What makes a nanobody fit an acidic, greasy-centred surface: a DUF3846 domain-containing protein from Faecalibacterium

The target is a DUF3846 domain-containing protein from Faecalibacterium, and the binder is a nanobody.

Target sequence: MERYVIVIPADEEQKARLVRCDDGDTCKLETLQELVGGCIETAESCLAANWAREDVDSIQLIVNEEGLLQELPFNERATDLYQYRYMSGIVGTAVLMAAREDELIGFAKPVCETICGEWDLALEEAGEECRCQTFSPD

Starting nanobody sequence: QVQLQESGGGLVQAGGSLRLSCAVSGITVSLYNMYWYRQAPGKQRELVAIIMSPGIKVYADSAKGRFTISRDNTKNTVYLQMDNLKPEDTAVYYCNAGPGLEKYWGQGTQVTVSS

Folding the sequences together gives this model.
């Protein structure tokens, strides 16, 4: 079964997107670093572990470790998912993943869709905005 | 002042194992992300493994399945267990901490893997 991570850009004009895990059940370190734009850090989400629909320990937000130092923009959508959102916020792109034991893992695609639907994260659809579409005028 | 001291390197045959240690003073390792980097001659320093504050571990592709990062909070020490070593693992290995502490480096420990 393919697994996905939910990428939440700080720019609210950009939709959230699903990125397929590229290392079995998880993403390569290099992929996570590219997604957040730097070294990674975890922040605990407010989602209870059962949102993953499997036996996991927690749901985590993966963020840029130096986001405040780099003055990355405030991420309202990711902050809404953050356990301690009333004390501080999330900046920059955030990636939602599960933690199982000492490993980060992605979600099954239907789980991603359920989380995004329940938390008002509009998802980018595959093949959208293609210039090669035969049924749409330019 | 933060100090990091790496040890445990040496010469080992391919397929062998080494355990690196990073003794840390000036901070509590369990409150920070701790990193292992390595640098081979003529190459850029590359990240090998992370152990994050809650204990979550992430590995570079070159290390996954062979290396294990860990820490002992009572000794304030971070470890890198390296198994099934290959000649391409030959490098100076460094530990590091962040965020906010990235400028502090030790002397590193040399790992040399012979074929």
């Amino acid at each position: 079964m393919e697994r996905y991570v939910i990428v939440i850009p700080a720019d609210e004009e950009q939709k959230a997107r699903l990125v397929r895990c590229d290392d079995g059940d998880t993403c390569k370190l290099e992929t996570l670093q590219e997604l957040v734009g730097g070294c990674i850090e975890t922040a605990e989400s407010c989602l209870a572990a059962n949102w993953a629909r499997e036996d996991v320990d927690s749901i985590q937000l993966i963020v840029n470790e130096e986001g405040l130092l780099q003055e990355l923009p405030f991420n309202e959508r990711a902050t809404d998912l953050y356990q301690y959102r009333y004390m501080s916020g999330i900046v920059g792109t955030a990636v939602l993943m599960a933690a199982r034991e000492d490993e980060l893992i992605g979600f099954a695609k239907p789980v991603c869709e359920t989380i995004c639907g329940e938390w008002d994260l509009a998802l980018e659809e595959a093949g959208e905005e293609c210039r090669c579409q035969t049924f749409s005028p330019d | 002042q933060v100090q990091l001291q790496e040890s445990g390197g040496g010469l080992v045959q391919a397929g062998g194992s080494l355990r690196l240690s990073c003794a840390v003073s000036g901070i509590t390792v369990s409150l920070y992300n701790m990193y292992w980097y390595r640098q081979a001659p003529g190459k850029q320093r590359e990240l090998v493994a992370i152990i994050m504050s809650p204990g979550i571990k992430v590995y570079a592709d070159s290390a996954k399945g062979r290396f294990t990062i860990s820490r002992d909070n009572t000794k304030n020490t971070v470890y890198l267990q390296m198994d099934n070593l290959k000649p391409e693992d030959t490098a100076v290995y460094y530990c590091n901490a962040g965020p906010g502490l990235e400028k502090y480096w030790g002397q590193g420990t040399q790992v040399t893997v012979s074929s």

No binding was measured for anything described here; the structures and the effects of every change are computed predictions. Residues are numbered sequentially along each chain.

The first candidate carried N33M/V58I, and the pair is predicted to strongly destabilize the complex, so the starting design remained the reference. In the reference, N33 in CDR1 used its side chain to hydrogen-bond to the backbone of the target's I40, while V58 in CDR2 lay against the target's L29 and I40. The candidate had no dependable modelled placement, so its new contacts cannot be read. A plausible factor is that methionine cannot replace asparagine's side-chain hydrogen bond, but the two changes were not separated.

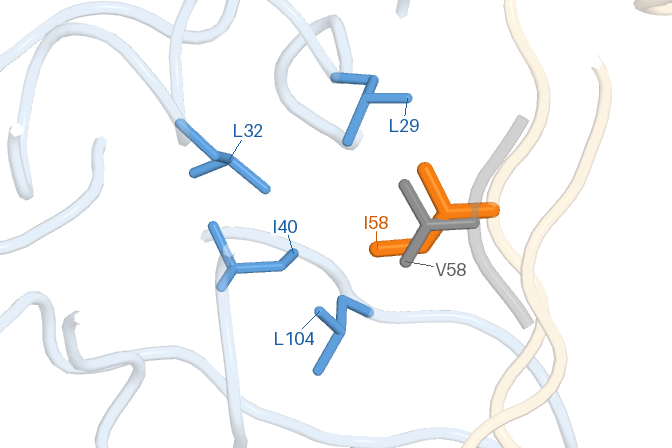
Close-up of V58I beside the target's L29, L32, I40 and L104, with the old side chain in gray, the new one in orange and the target's residues in blue. Here and below, any dashes link polar atoms that lie close in one sampled model; the discussion ignores those that don't recur across predictions.

The second candidate carried G98K/K103R, both in CDR3. Together they are predicted to be beneficial, and the candidate became the new reference. G98 had only grazed the target's E65, and K103 had held no steady contact. Afterwards K98 rested against the target's E65 and E66, and R103 formed salt bridges with both. The binder's own E102 no longer sat close to these two like-charged residues, although P99 lost its contact with E65. Positive side chains probably suit this acidic patch.

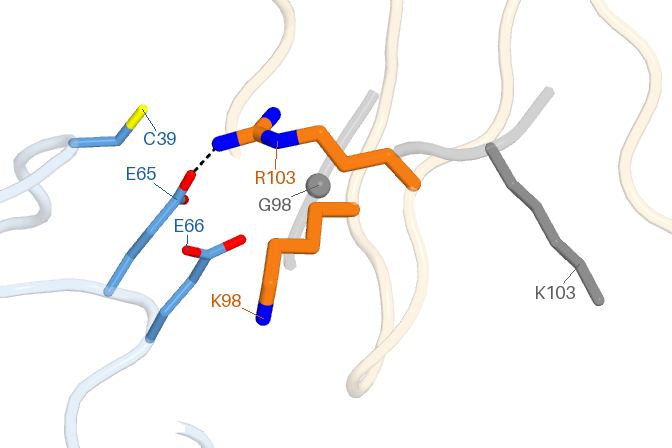
Close-up of G98K and K103R near the target's C39, E65 and E66.

Next came Y35S/I56A, a candidate predicted to be strongly deleterious; the reference was kept. Y35 in CDR1 had hydrogen-bonded to the target's E65, and S35 made no steady contact. In CDR2, I56 had nestled among the target's Q60, A99 and L104, whereas A56 reached only L104. The binder's M52 gained contact with L104 but lost E41. The smaller side chains probably left part of the surface unfilled, though the share owed to each change is unknown.

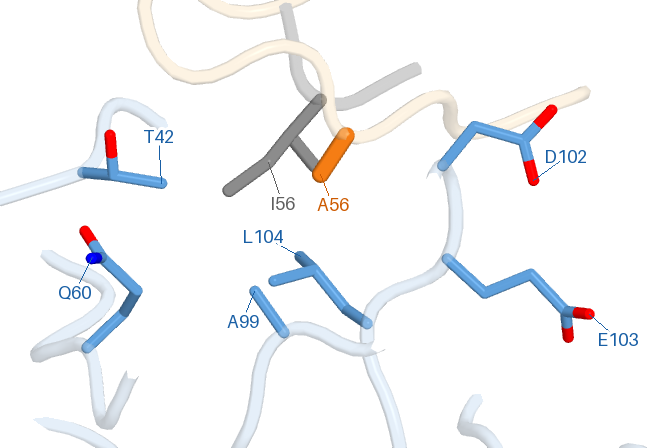
Close-up of I56A with the target's T42, Q60, A99, D102, E103 and L104.

The fourth candidate combined Y35A/G55Q/I56L/K98R. It is predicted to destabilize the complex strongly, and the reference did not change. Before the changes, Y35 hydrogen-bonded to the target's E65, G55 just grazed D102, I56 packed among Q60, A99 and L104, and K98 lay along E65 and E66. No reliable pose emerged for the candidate, so the contacts do not show which of the four changes did the harm. Alanine could not have kept tyrosine's hydrogen bond, which may have contributed.

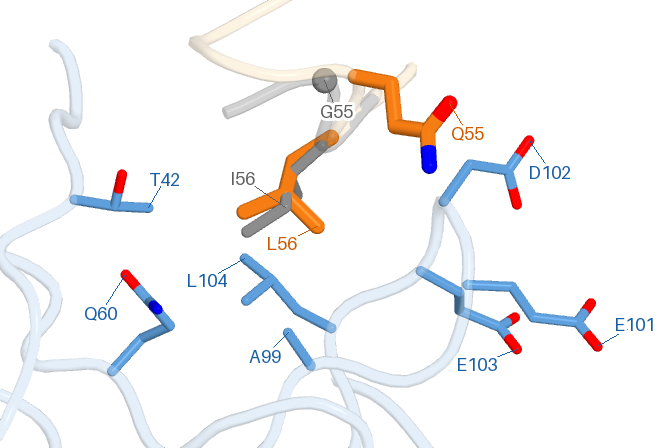
Close-up of G55Q and I56L with the target's T42, Q60, A99, E101, D102, E103 and L104.

V58Y/R103S followed, and this candidate is predicted to be deleterious, leaving the reference in place. Y58 actually touched more of the target than V58 had: it hydrogen-bonded to T26 and to the backbone of C27, and it packed against L29, L32, I40 and L104. S103, however, made no steady contact where R103 had bridged E65 and E66. K98 picked up a salt bridge with E65 but no longer lay against E66, and the binder's D61 came near the target's like-charged E30. Losing the positive charge at 103 is one likely cost that the extra contacts at 58 did not repay.

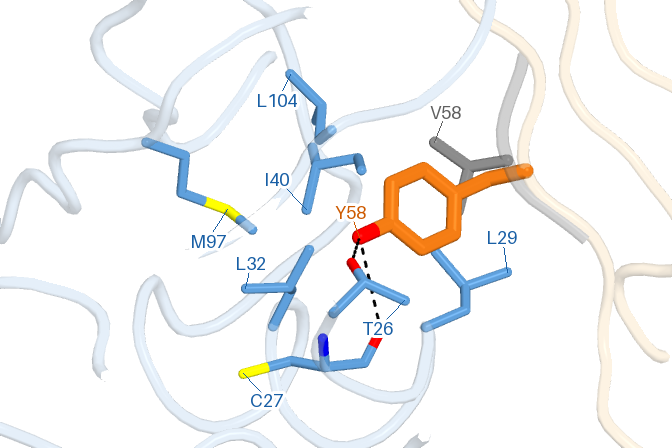
Close-up of V58Y with the target's T26, C27, L29, L32, I40, M97 and L104.

The sixth candidate carried N33Q/P54T/K57F/Y59R, and the set is predicted to be neutral, so the reference was not replaced. Q33 kept the side-chain hydrogen bond to the backbone of the target's I40 and added contact with E41. F57 gave up K57's salt bridge with the target's D102, yet it kept the backbone-to-backbone hydrogen bond there and also reached E103. T54 and R59 only brushed the target, as P54 and Y59 had. Elsewhere, I50 lost its contact with I40. The retained hydrogen bonds may have helped offset the lost salt bridge.

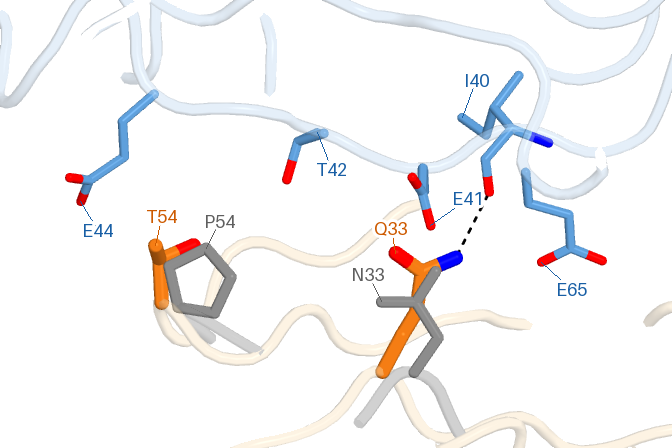
Close-up of N33Q and P54T with the target's I40, E41, T42, E44 and E65.

Another candidate joined I56N/V58I. The pair is predicted to be strongly deleterious, and the reference stood. I56 had been packed against the target's Q60, A99 and L104, and V58 against L29 and I40. The candidate's pose could not be trusted, so the new contacts are unknown. A polar asparagine is probably a poor match for the greasy A99 and L104, but V58I changed at the same time.

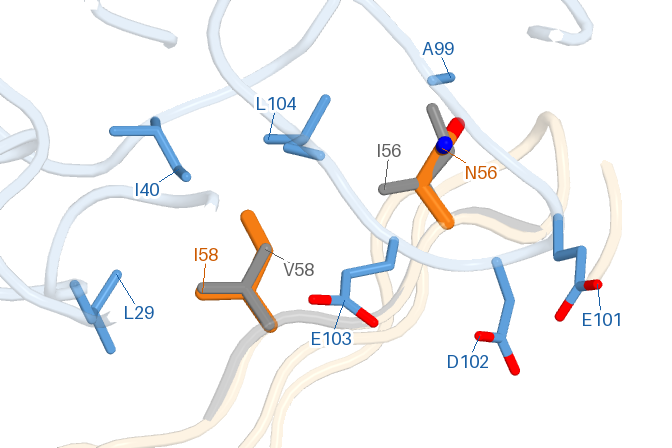
Close-up of I56N and V58I, laid onto the earlier design's pose, with the target's L29, I40, A99, E101, D102, E103 and L104.

The eighth candidate carried Y35I/M52F. It is predicted to stabilize the complex, and it became the new reference. I35 made no steady contact, so the hydrogen bond from Y35 to the target's E65 was gone. F52, in CDR2, lay against the target's I40, E41 and T42, where M52 had touched only E41 and T42. N33 also gained a hydrogen bond to E41, while I50 lost I40 and K98 lost E66. The broad aromatic ring at 52 may have offset the loss at 35.

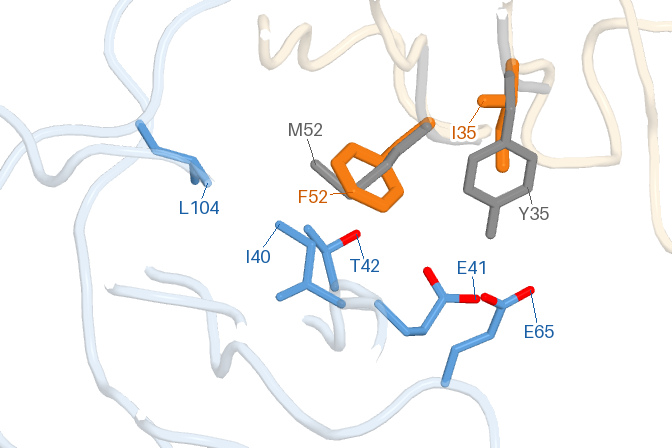
Close-up of Y35I and M52F with the target's I40, E41, T42, E65 and L104.

In CDR3, K98H/G100Q/L101S/R103K made up the next candidate, which is predicted to be deleterious; the reference held. H98 hydrogen-bonded to and packed against the target's E65, where K98 had only skimmed E65, E66 and L69. K103 paired with E66 instead of E65, so a salt bridge survived. S101 lost the contact that L101 had made with L69, and position 100 had no steady contact before or after. Losing greasy contact with L69 is a possible cause, but four changes came together.

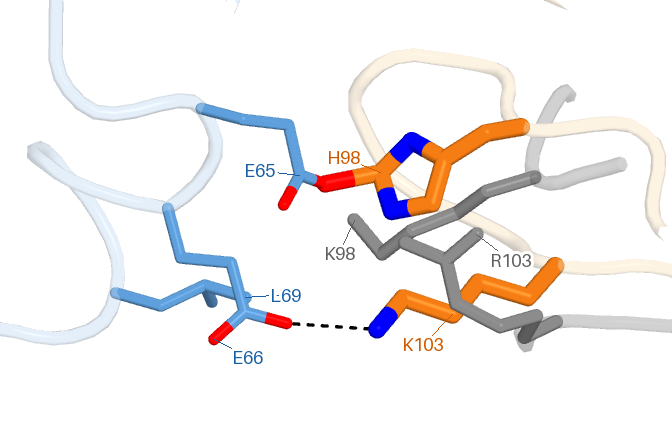
Close-up of K98H and R103K with the target's E65, E66 and L69.

The tenth candidate carried I35Y/V58I, and the two changes are together predicted to be beneficial, making it the new reference. Y35 restored the hydrogen bond to the target's E65. I58 lay against L29 and I40, just as V58 had. The binder's D61, in the framework, now touched the target's K28 and made a hydrogen bond through its own backbone to E30. The regained polar contact at 35 is a reasonable partial explanation, although the effect of I58 cannot be separated from it.

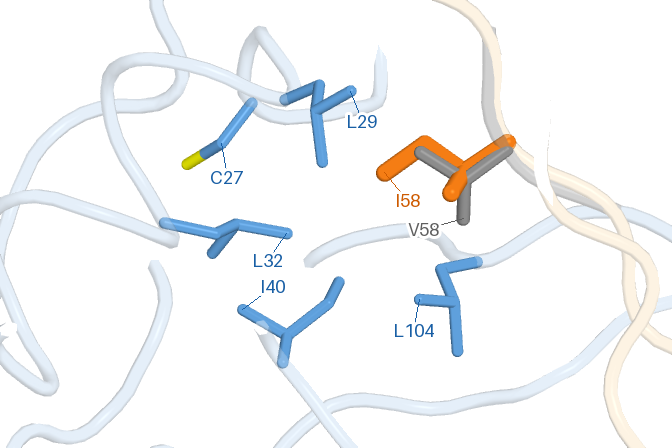
Close-up of V58I with the target's C27, L29, L32, I40 and L104.

I58Y/L101F came next and is predicted to be strongly destabilizing, so the reference was retained. I58 had rested on the target's L29 and I40, and L101 on L69. The model gave no trustworthy placement for the candidate, and the contacts therefore cannot explain the result. Both changes brought in larger aromatic side chains, which may not have fitted where the aliphatic ones had been.

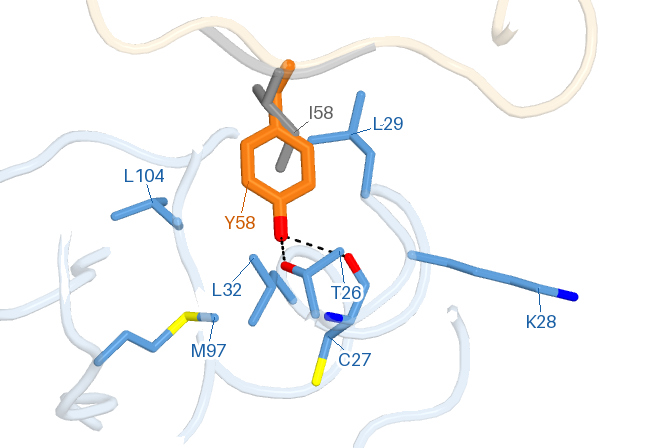
Close-up of I58Y with the target's T26, C27, K28, L29, L32, M97 and L104.

The next candidate, I56L/I58L, is predicted to be strongly deleterious, and the reference was unchanged. The contacts do not account for this. L56 still reached the target's Q60, A99 and L104 and added D102, while L58 kept L29 and I40 and added L32 and L104. Leucine is as greasy as isoleucine but differently branched, so side-chain shape may matter here as well as hydrophobicity.

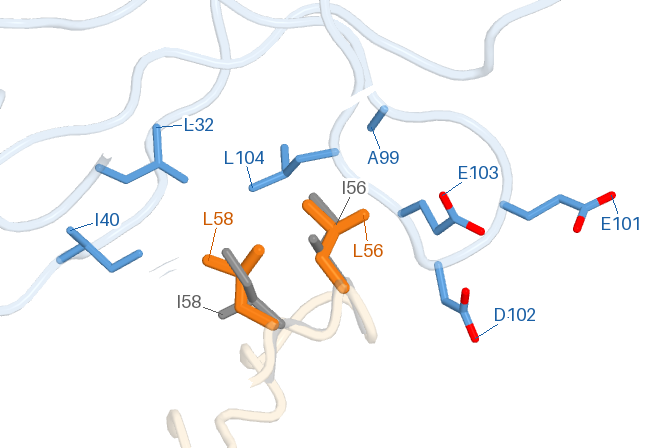
Close-up of I56L and I58L with the target's L32, I40, A99, E101, D102, E103 and L104.

Y35W/P54R formed the following candidate. It is predicted to destabilize the complex, and the reference remained. W35 merely grazed the target's E65, without the hydrogen bond that Y35 had made. R54 gained a salt bridge with E44, where P54 had scarcely met T42, and K98 gained salt bridges with E65 and E66. New charge pairs thus did not guarantee a better prediction; the hydrogen bond missing at 35 may be part of the reason.

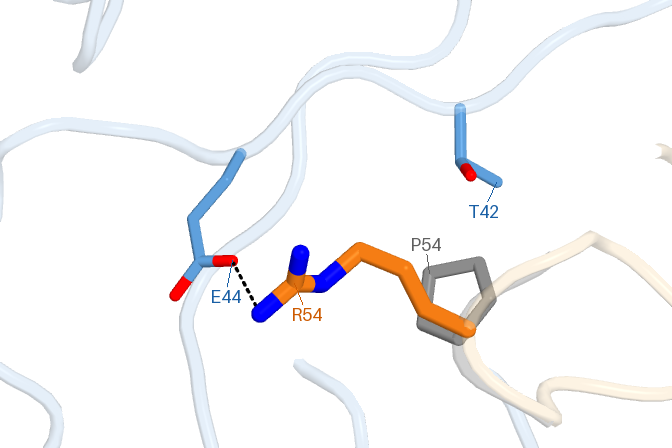
Close-up of P54R with the target's T42 and E44.

The candidate with F52W/Y59N is predicted to be strongly deleterious, and the reference stayed. F52 had covered the target's I40, E41 and T42, while Y59 had made only slight contact with L29. No credible pose was obtained, so the contacts leave the cause open. Tryptophan is larger than phenylalanine and may have been too bulky at 52, but Y59N could also have contributed.

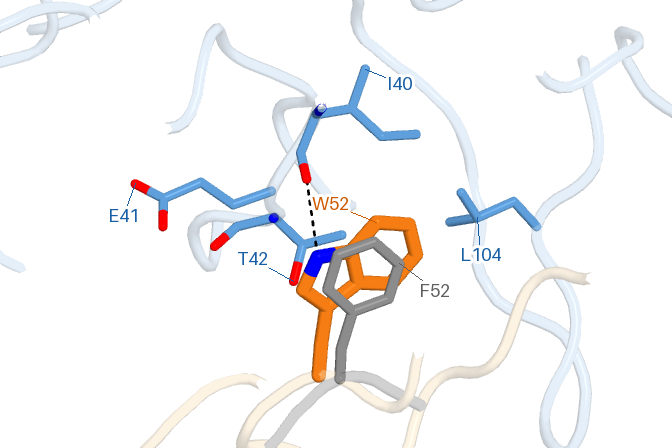
Close-up of F52W with the target's I40, E41, T42 and L104.

I56P/L101G was then predicted to destabilize the complex strongly, and the reference was not displaced. P56 touched the target's E103 and L104 but lost Q60 and A99. G101 no longer reached L69, and D61 lost its contact with K28. The reduced greasy contact at both positions is a likely contributor.

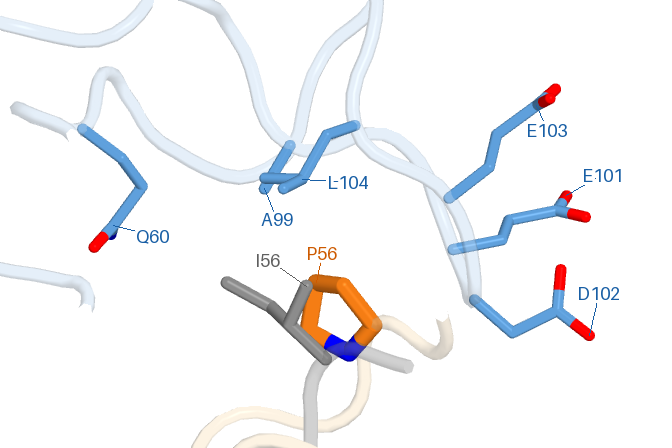
Close-up of I56P with the target's Q60, A99, E101, D102, E103 and L104.

The sixteenth candidate carried L31R/P54T/P99L/L101D. The set is predicted to be beneficial, and it became the new reference. The contacts do not explain why: none of the four new side chains held a steady contact with the target, and D101 gave up the one that L101 had made with L69. The benefit belongs to the set, with no single change identified as its source.

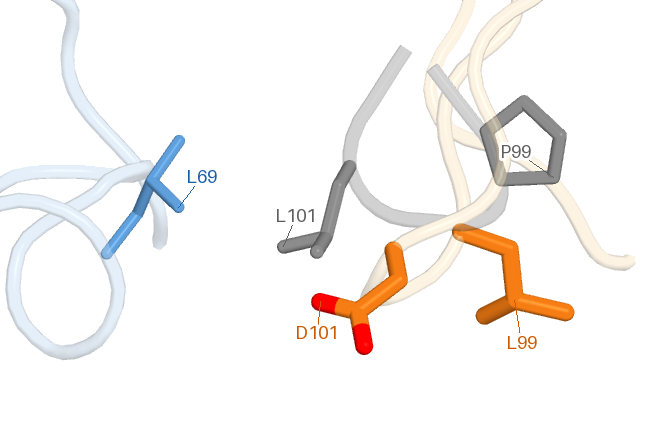
Close-up of P99L and L101D near the target's L69.

K98I/R103N made up the last candidate, predicted to be deleterious, and the reference was kept. I98 still lay against the target's E65, as K98 had, but N103 lost the salt bridge that R103 had made there. Y35 also lost its hydrogen bond to E65. Removing two positive charges beside acidic residues probably weakened the predicted interaction.

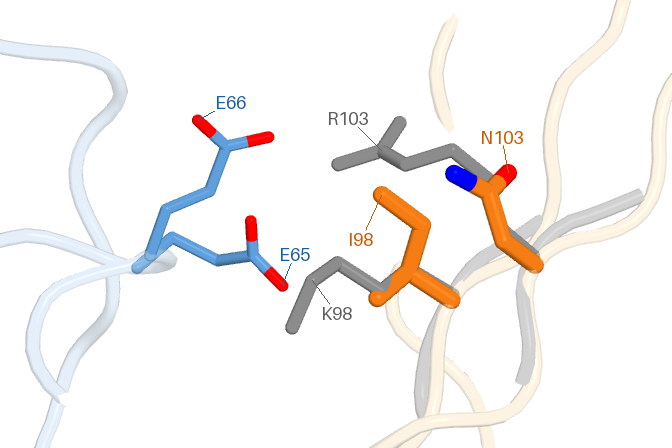
Close-up of K98I and R103N with the target's E65 and E66.

The overall best was therefore the candidate that introduced L31R/P54T/P99L/L101D. Relative to the start it also carried M52F, V58I, G98K and K103R, and it is predicted to bind far more strongly than the starting design.

Final nanobody sequence: QVQLQESGGGLVQAGGSLRLSCAVSGITVSRYNMYWYRQAPGKQRELVAIIFSTGIKIYADSAKGRFTISRDNTKNTVYLQMDNLKPEDTAVYYCNAKLGDERYWGQGTQVTVSS

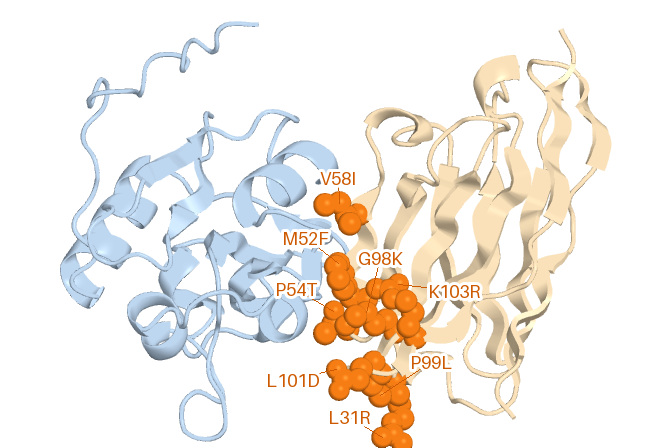
The whole final complex, with the target in pale blue, the binder in pale orange and the side chains that differ from the start as orange spheres.

Taken together, the predictions favor a binder that sets greasy CDR2 side chains against the target's L29, I40, A99 and L104, and surrounds them with polar and charged contacts. Every candidate combined at least two changes, so these lessons describe patterns rather than proven single effects.

At binder position 56, the predictions favor isoleucine: alanine, leucine, asparagine and proline all appeared in strongly deleterious candidates. At 58, a compact, branched side chain looks best. Isoleucine was carried forward once, though it also appeared in two losing pairs, while tyrosine and leucine appeared only in losing candidates. At 52, phenylalanine is favored over methionine, with some doubt, and tryptophan is best avoided.

Opposite the target's E65 and E66, the predictions favor lysine at 98 and arginine at 103. Serine or asparagine at 103 removed the salt bridge, and candidates with either did worse. Lysine at 103 kept a salt bridge but also came in a losing set. Tyrosine at 35 can hydrogen-bond to E65, yet isoleucine there was once part of an improvement, so tyrosine is useful rather than clearly essential. At 33, a side chain able to hydrogen-bond, such as asparagine or glutamine, is the safer choice over methionine.

K57 and K64 pair with the target's D102 and D23. The lysine at 57 may be dispensable, since phenylalanine appeared in a neutral set; K64 was never changed. Position 101 remains puzzling: serine, phenylalanine and glycine came in losing candidates, but aspartate came in a winning one despite losing contact with L69. What to avoid, on these predictions, is polar or reshaped side chains at 56, oversized ones at 52 and 58, and the loss of positive charge beside E65 and E66.